Engineer: The target is a bacterial Hpt domain-containing protein: MSEEKIVVHIDIDLEDLIPGFLDNRQKDIRNLESALQENDFETLRSIGHNLKGVGGGYGFSGITEMGAEIEKGAKASDPESVSDNVKKLSHYLSSVEIIYDEV

The starting antibody Fv, with VH and VL each numbered sequentially, is: VH: QVQLVQSGAEVKKPGASVKVSCKASGYNFLLNIIHWVRQAPGQGLEWMGTIIAASVETNYAQKFQGRVSMTRDTSTSTVYMELSSLRYEDTAVYYCARELYTPGGGDFPFFLEALDYWGQGTLVTVSS VL: QSVLTQPASVSGSPGQSITISCTGTSSDDGYIDDVSWYQQHPGKAPKLMIYEASKRPSGVSSRFSGSKSGNTASLTISGLQAEDEADYYCFSPETVFISVFGGGTKLTVL

Structure prediction before any mutation:
């Protein structure tokens, strides 16, 4: 079964910034996984809040949405909800395909 | 010195369209989520939608789906809101407003779903 | 028809404190931390007073404070002054991509 790609259109003037942005999201996933092992809900909440805020600036709505759900799960001290949304975020990042458009 | 400057007042007939501009200055235009908000005479604020400058992604309130279109022109740092099939009840002041963002602690700036800078407003009057 | 409920009006005397409430009808508490408050004087654009439920932007008087409890956000104005007479709006996400304003509250300073 082929994986469905998630297309994101971004202004070509931002092309040089996107690889660093995505690398930071992979670091966020590792930090989320570490915090989950320790049941550190404040760290989970903080990372979720940050993901919610950084996703919208470039149109990565999946990052925004999953960040919001991670923050919500962390506030509720619900590790299963947080774990599920960390997995969804990881899948989203592996599935995104960026098309750089001219202005 | 962040500034949002909107186009001037307009008078339109029912059934026409209006296109309001909002020119941003004093910051990087591609770091923009612009909201459009209107206010009919003597009424409260009504959220219409957003446009993300970096990707042109838009989100519209359901009430305006099919009638509103938001676009941008990066070369002039300008966002546009177009409302079609105008009715008398569309008479209002139309505002653009910028979503507040802060530096992300050595990461990219992040957005806080609050409106820190507003345009001066554009009165659109729909009359016969 | 507001999707967030605010009282239509409140009043207070100079020097008093007043509180304006903003209540959602949703049981989803996830957005109460994202509420912002705006002051609007007649003929002017709104001004951001509070964001993320309780934070003040630079340049906003410490007389303005925000708080939350359950599904209700509140704006409190202490040391009420004549220039505080204005309309006040709360603003909140309805979903992460769709936002709504409260119906607005007219504050009268007597």
């Amino acid at each position: 079964m082929s994986e469905e790609k998630i297309v994101v259109h971004i202004d070509i003037d931002l092309e040089d910034l996107i690889p660093g942005f995505l690398d930071n999201r992979q670091k966020d996933i590792r930090n989320l996984e570490s915090a989950l092992q320790e049941n550190d809900f404040e760290t989970l909440r903080s990372i979720g809040h940050n993901l919610k805020g950084v996703g919208g600036g470039y149109g990565f709505s999946g990052i925004t949405e999953m960040g919001a759900e991670i923050e919500k799960g962390a506030k509720a001290s619900d590790p299963e909800s947080v774990s599920d949304n960390v997995k969804k975020l990881s899948h989203y990042l592996s599935s995104v395909e960026i098309i750089y458009d001219e202005v | 010195q962040v500034q949002l400057v909107q186009s001037g007042a307009e008078v339109k007939k029912p059934g026409a369209s209006v296109k309001v501009s909002c020119k941003a200055s004093g910051y990087n235009f591609l770091l923009n989520i612009i909201h459009w908000v209107r206010q009919a005479p003597g009424q409260g604020l009504e959220w219409m939608g957003t446009i993300i400058a970096a990707s042109v992604e838009t989100n519209y309130a359901q009430k305006f789906q099919g009638r509103v279109s938001m676009t941008r022109d990066t070369s002039t740092s300008t966002v546009y809101m177009e409302l079609s099939s105008l009715r008398y009840e569309d008479t209002a002041v139309y505002y653009c407003a910028r979503e507040l963002y802060t530096p992300g602690g050595g990461d990219f700036p992040f957005f806080l779903e609050a409106l820190d800078y507003w345009g001066q407003g554009t009165l659109v009057t729909v009359s016969s | 028809q507001s999707v967030l409920t605010q009282p239509a009006s409140v009043s207070g005397s100079p020097g008093q404190s007043i509180t304006i409430s903003c209540t959602g009808t949703s049981s989803d508490d996830g957005y109460i931390d994202d509420v912002s408050w705006y002051q609007q004087h007649p003929g002017k654009a709104p001004k951001l007073m509070i964001y993320e439920a309780s934070k003040r932007p630079s340049g906003v008087s410490s007389r303005f404070s925000g708080s939350k409890s359950g599904n209700t956000a509140s704006l409190t104005i202490s040391g009420l002054q004549a220039e505080d007479e204005a309309d006040y709006y709360c603003f909140s996400p309805e979903t992460v991509f769709i936002s709504v304003f409260g119906g607005g509250t007219k504050l009268t300073v007597l």

Analyst: All structures and effects on binding here are computed rather than measured.

Engineer: What does leucine in place of VH Ile52 do?

Analyst: Predicted affinity holds about level, so the starting design remains the reference. Both isomers rest against target Gly56 and Gly57 from CDR-H2, suggesting that this contact tolerates a shift in side-chain branching.

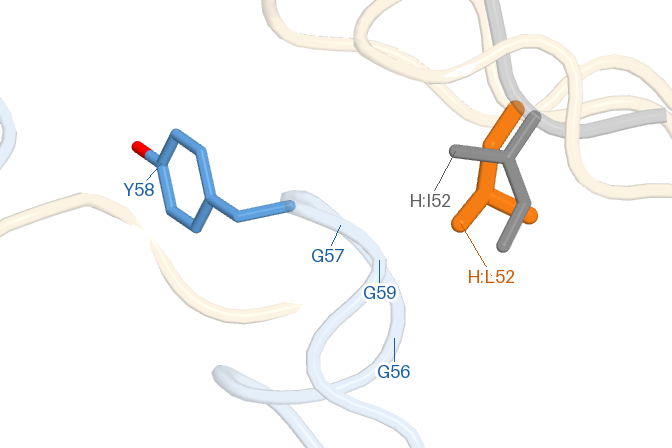
Leucine (orange) in place of VH Ile52 (gray), with target Gly56, Gly57, Tyr58 and Gly59 (blue). The close-ups each come from a single predicted structure, whose polar contacts are dashed; the description keeps to bonds found in a majority of the models.

Engineer: And arginine in place of VH Ser55, in the same loop?

Analyst: Predicted affinity falls. Serine only grazes target His9, Tyr58 and Gly59, whereas arginine lies against Gly59 and hydrogen-bonds to its backbone. Elsewhere, VH Leu31 meets target Tyr58, and VH Arg72 bonds to the backbone of target Val103 as VH Thr74 leaves it. These contacts don't explain the decline. Serine stays.

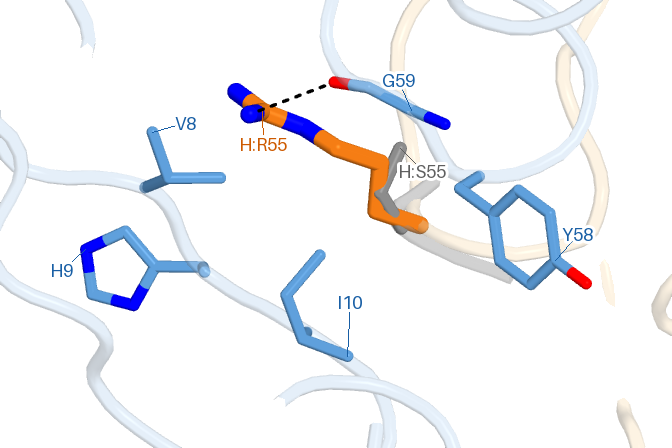
Arginine in place of VH Ser55, with target His9, Tyr58 and Gly59.

Engineer: What about valine in place of VH Ile33, in CDR-H1?

Analyst: There is no clear change in predicted affinity, and the reference stands. Either residue just brushes target Gly56 and Gly57, so trimming a carbon probably costs little. VH Arg72 also picks up a contact with target Val103.

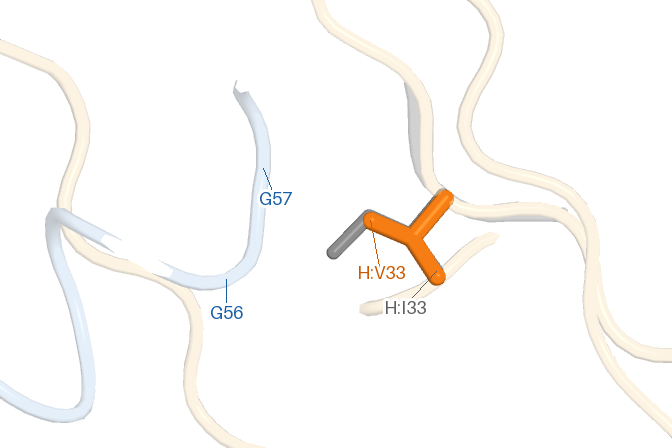
Valine in place of VH Ile33, with target Gly56 and Gly57.

Engineer: How does threonine in place of VH Phe111 fare together with glycine in place of VL Glu52?

Analyst: Predicted affinity falls sharply, and neither is kept. In the reference, VH Phe111 in CDR-H3 covers target Gly57 and shares a backbone hydrogen bond with target Gly53, while VL Glu52 in CDR-L2 hydrogen-bonds to target His49. The variant cannot be placed reliably on the target, and this trial doesn't separate the two mutations.

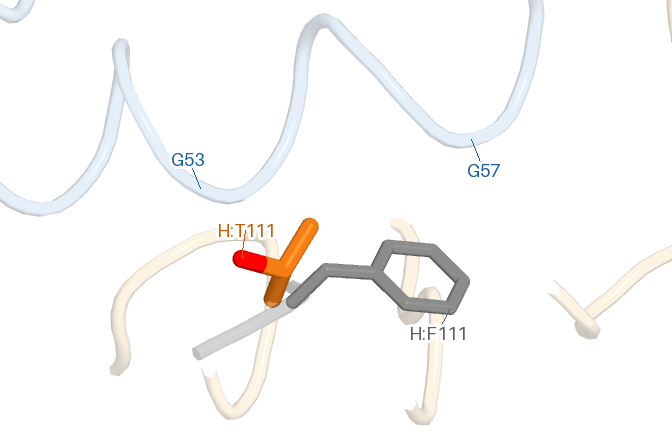
Threonine in place of VH Phe111, overlaid on the earlier design's pose, with target Gly53 and Gly57.

Engineer: What happens with histidine in place of VH Phe108, in CDR-H3?

Analyst: Predicted affinity rises, making this the reference. Phenylalanine sits against target Leu17, Gly20, Phe21 and Tyr58. Histidine keeps all but Gly20 and adds a hydrogen bond to Tyr58, so a smaller, polar ring may suit this patch. Meanwhile, VH Asp107 loses its salt bridge to target Arg25, and VH Arg72 takes over from VH Thr74 against target Val103.

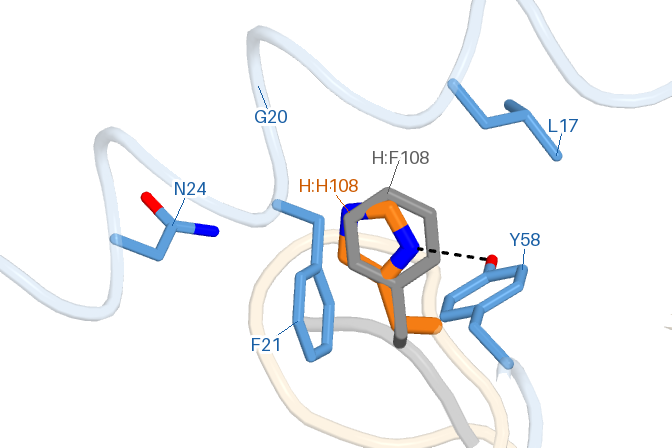
Histidine in place of VH Phe108, with target Leu17, Gly20, Phe21 and Tyr58.

Engineer: And histidine in place of VH Phe111?

Analyst: That brings a steep fall in predicted affinity, so phenylalanine stays. Where the reference has the backbone bond to target Gly53 and the contact with Gly57, the variant has no dependable binding geometry. Glycines leave a helix's backbone exposed to close packing, and a polar ring may be a poor cover for that surface.

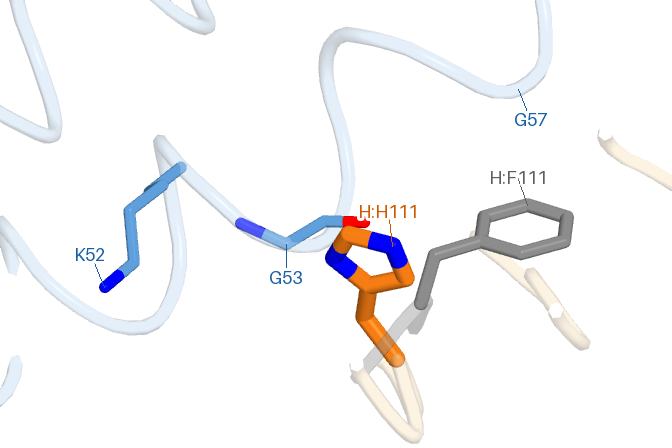
Histidine in place of VH Phe111, overlaid on the earlier design's pose, with target Lys52, Gly53 and Gly57.

Engineer: What comes of leucine in place of both VH Glu57 and VL Val96?

Analyst: Predicted affinity falls a long way, and the pair is dropped. The CDR-H2 glutamate skims target Gly59 and Ser61, while its replacement finds no lasting contact. In CDR-L3, valine nestles against target Lys52 and Ala68, but leucine meets Thr64 instead. Either mutation, or both, could be responsible.

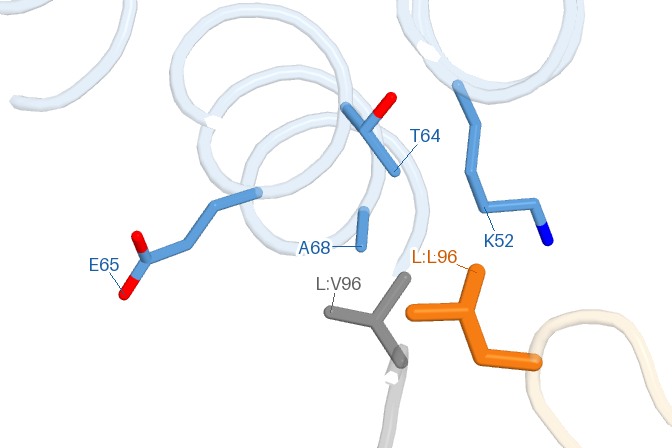
Leucine in place of VL Val96, with target Lys52, Thr64, Glu65 and Ala68.

Engineer: What does threonine in place of VH Phe111 do alone?

Analyst: Predicted affinity falls far below that of the reference, which stands. No trustworthy pose emerges to show whether the contacts with target Gly53 and Gly57 survive. This mutation is thus damaging without any change to VL, perhaps because threonine is too small or too polar to cover the glycines.

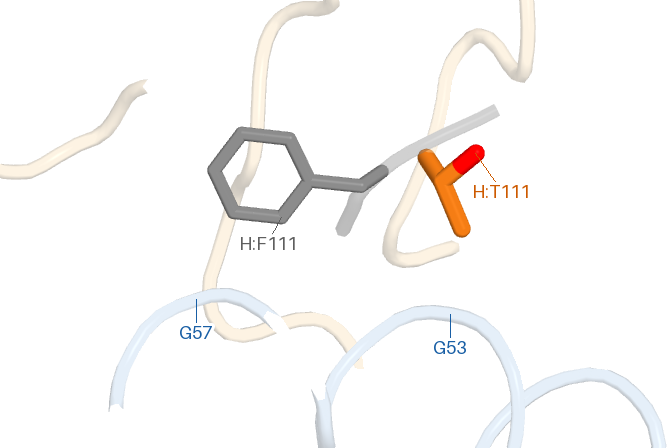
Threonine in place of VH Phe111, superposed on the earlier design's pose, with target Gly53 and Gly57.

Engineer: How about methionine in place of VL Val96?

Analyst: Predicted affinity falls, so valine stays. Methionine still touches target Ala68 but exchanges Lys52 for Glu65. A compact side chain may fit against these helices more easily than a long one.

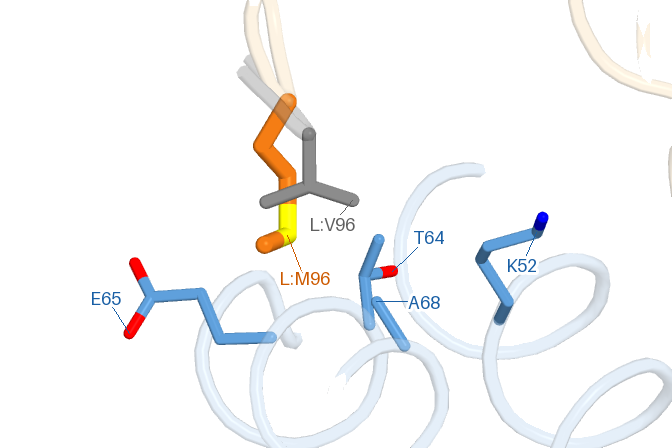
Methionine in place of VL Val96, with target Lys52, Thr64, Glu65 and Ala68.

Engineer: And methionine in place of VH Phe110, in CDR-H3?

Analyst: This gives a rise in predicted affinity and joins VH His108 in the reference. Phenylalanine lies along target His49, Asn50, Gly53 and Val54, and methionine retains all but His49. VH Thr74 also regains target Val103, and VL Val96 reaches target Thr64. A flexible hydrophobic chain may follow the helix surface better than a rigid ring.

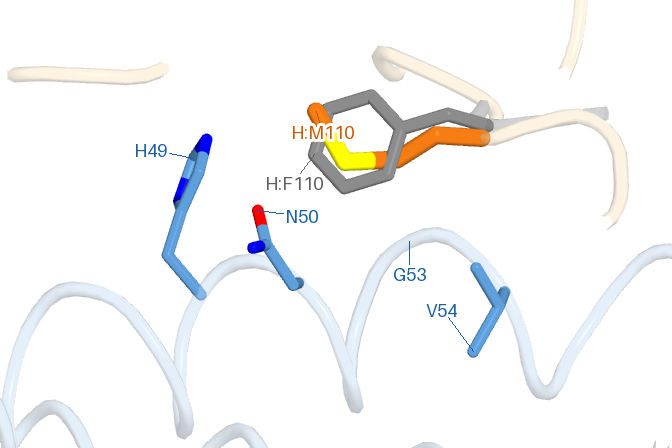
Methionine in place of VH Phe110, with target His49, Asn50, Gly53 and Val54.

Engineer: What follows from leucine in place of both VH Pro109 and VH Phe111?

Analyst: Predicted affinity rises, and both enter the reference. VH Leu109, like proline, only grazes target Gly53, Val54 and Tyr58. VH Leu111 preserves the backbone bond to target Gly53 and the packing against Gly57.

The contacts shift elsewhere: VH Leu31 meets target Leu14, and VH Glu57 hydrogen-bonds to target Ser61. VH Ile52 leaves target Gly56, while VH His108 loses target Leu17 and its hydrogen bond to Tyr58. The binder may be settling differently, but neither mutation can take the credit alone.

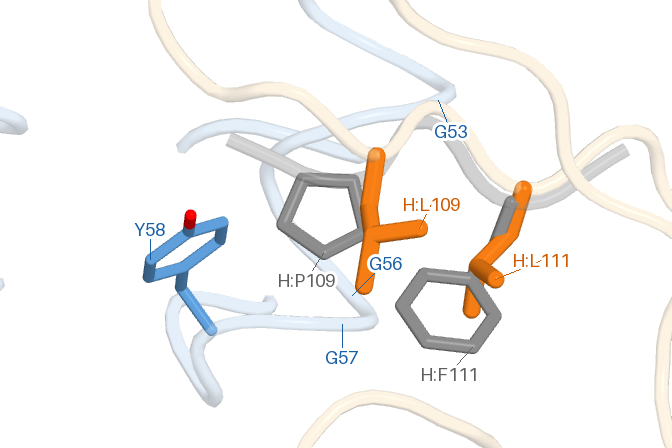
Leucines in place of VH Pro109 and Phe111, with target Gly53, Gly56, Gly57 and Tyr58.

Engineer: What about histidine in place of VH Leu111?

Analyst: The fall in predicted affinity is large, and leucine is retained. Histidine loses the bond to target Gly53 and the packing against Gly57, with no stable contact to replace them. Although that bond uses backbone atoms, it seems to need a sizeable nonpolar side chain to hold it there, which fits all four residues seen at this position.

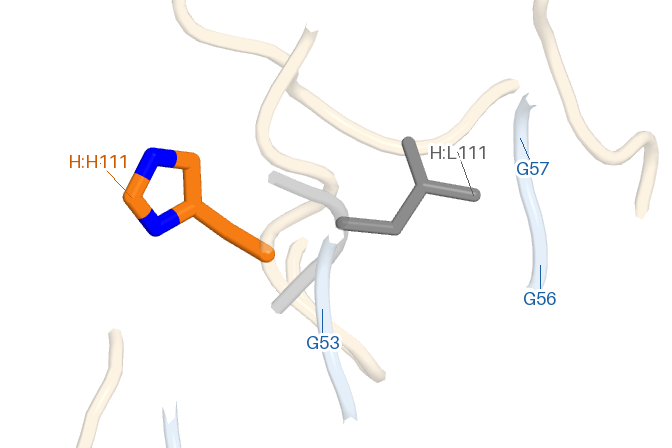
Histidine in place of VH Leu111, with target Gly53, Gly56 and Gly57.

Engineer: How does leucine in place of VH Gly104 fare?

Analyst: Predicted affinity falls, leaving the reference unchanged. Both residues make only glancing contact with target Val54, so the contacts offer no explanation. CDR-H3 may rely on glycine's backbone freedom here.

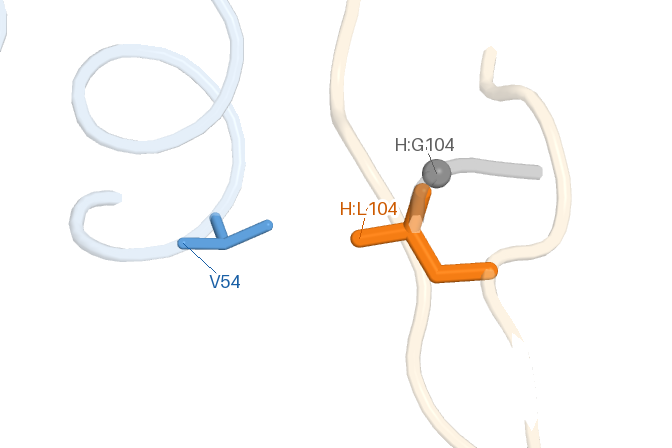
Leucine in place of VH Gly104, with target Val54.

Engineer: And valine in place of VH Ile33, with tryptophan in place of VL Asp34?

Analyst: Together they make predicted affinity fall steeply, and neither is carried forward. VH Ile33 now rests against target Gly56, which valine hardly reaches. In CDR-L1, aspartate forms a salt bridge with target Lys52, though close to the like-charged Glu71. Tryptophan instead lies against target His49 and Lys52 and hydrogen-bonds to Glu71. VH also gains contacts with target Leu17, Asn24 and Gly57.

The lost salt bridge is a plausible cause, since valine alone is neutral in its earlier trial, but that comparison uses a different reference.

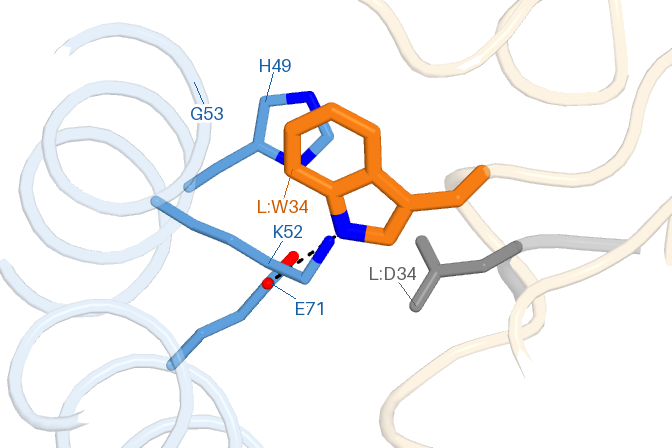
Tryptophan in place of VL Asp34, with target His49, Lys52, Gly53 and Glu71.

Engineer: What of tryptophan in place of VH Met110, with lysine in place of VL Val96?

Analyst: Predicted affinity falls heavily, so the reference holds. Tryptophan keeps target Asn50 and Val54 but loses Gly53. Lysine keeps target Ala68 and trades Thr64 for Glu65, while VH Ile52 regains target Gly56. Extra bulk may hinder seating at either site, though their effects can't be separated.

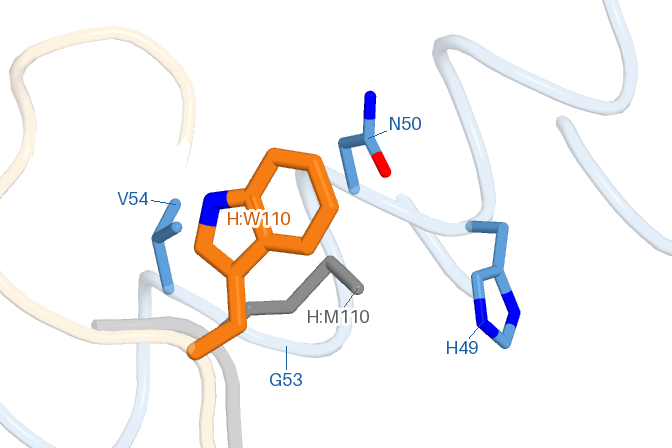
Tryptophan in place of VH Met110, with target His49, Asn50, Gly53 and Val54.

Engineer: Which design is best overall?

Analyst: The one carrying VH His108, Leu109, Met110 and Leu111, all in CDR-H3, with a confidently modelled interface and predicted affinity far above the start: VH: QVQLVQSGAEVKKPGASVKVSCKASGYNFLLNIIHWVRQAPGQGLEWMGTIIAASVETNYAQKFQGRVSMTRDTSTSTVYMELSSLRYEDTAVYYCARELYTPGGGDHLMLLEALDYWGQGTLVTVSS VL: QSVLTQPASVSGSPGQSITISCTGTSSDDGYIDDVSWYQQHPGKAPKLMIYEASKRPSGVSSRFSGSKSGNTASLTISGLQAEDEADYYCFSPETVFISVFGGGTKLTVL

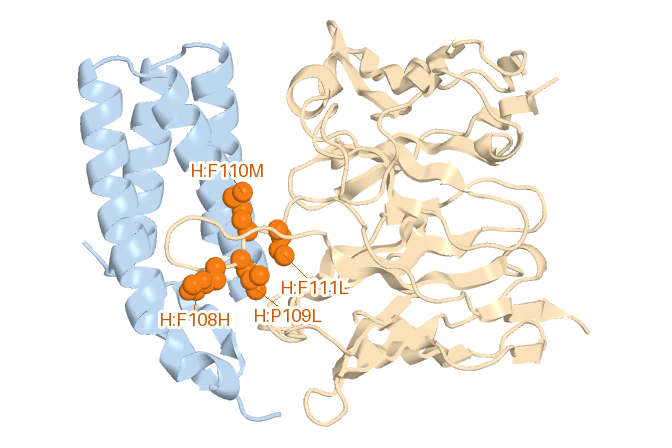
The final complex, with the target pale blue, the binder pale orange and side chains that differ from the start as orange spheres.

Engineer: What does this target want from a binder?

Analyst: The predictions favor nonpolar CDR-H3 side chains over the glycine-rich target surface from Asn50 to Gly57. That means flexible methionine at VH 110, and leucine or phenylalanine at VH 111 with its backbone bonded to target Gly53. Histidine is preferred to phenylalanine at VH 108, although its hydrogen bond does not persist, and VH Leu109 is supported only alongside Leu111.

Around that center, the modelled interface pairs VL Asp34 with target Lys52, VL Asp33 with target Lys75, and VH Arg72 with target Asp11. VH Ala54 shares a backbone bond with that same aspartate, and VL Glu52 hydrogen-bonds to target His49. VH Leu30 and Leu31 cover target Leu14, while VL Val96 and Phe97 lie around target Thr64. Most of these surrounding positions are not tested individually.

The predictions disfavor polar residues at VH 111, arginine at VH 55, leucine at VH 104 and longer side chains at VL 96. Tryptophan at VH 110 or VL 34 also looks unfavorable, though that evidence comes only from paired mutations.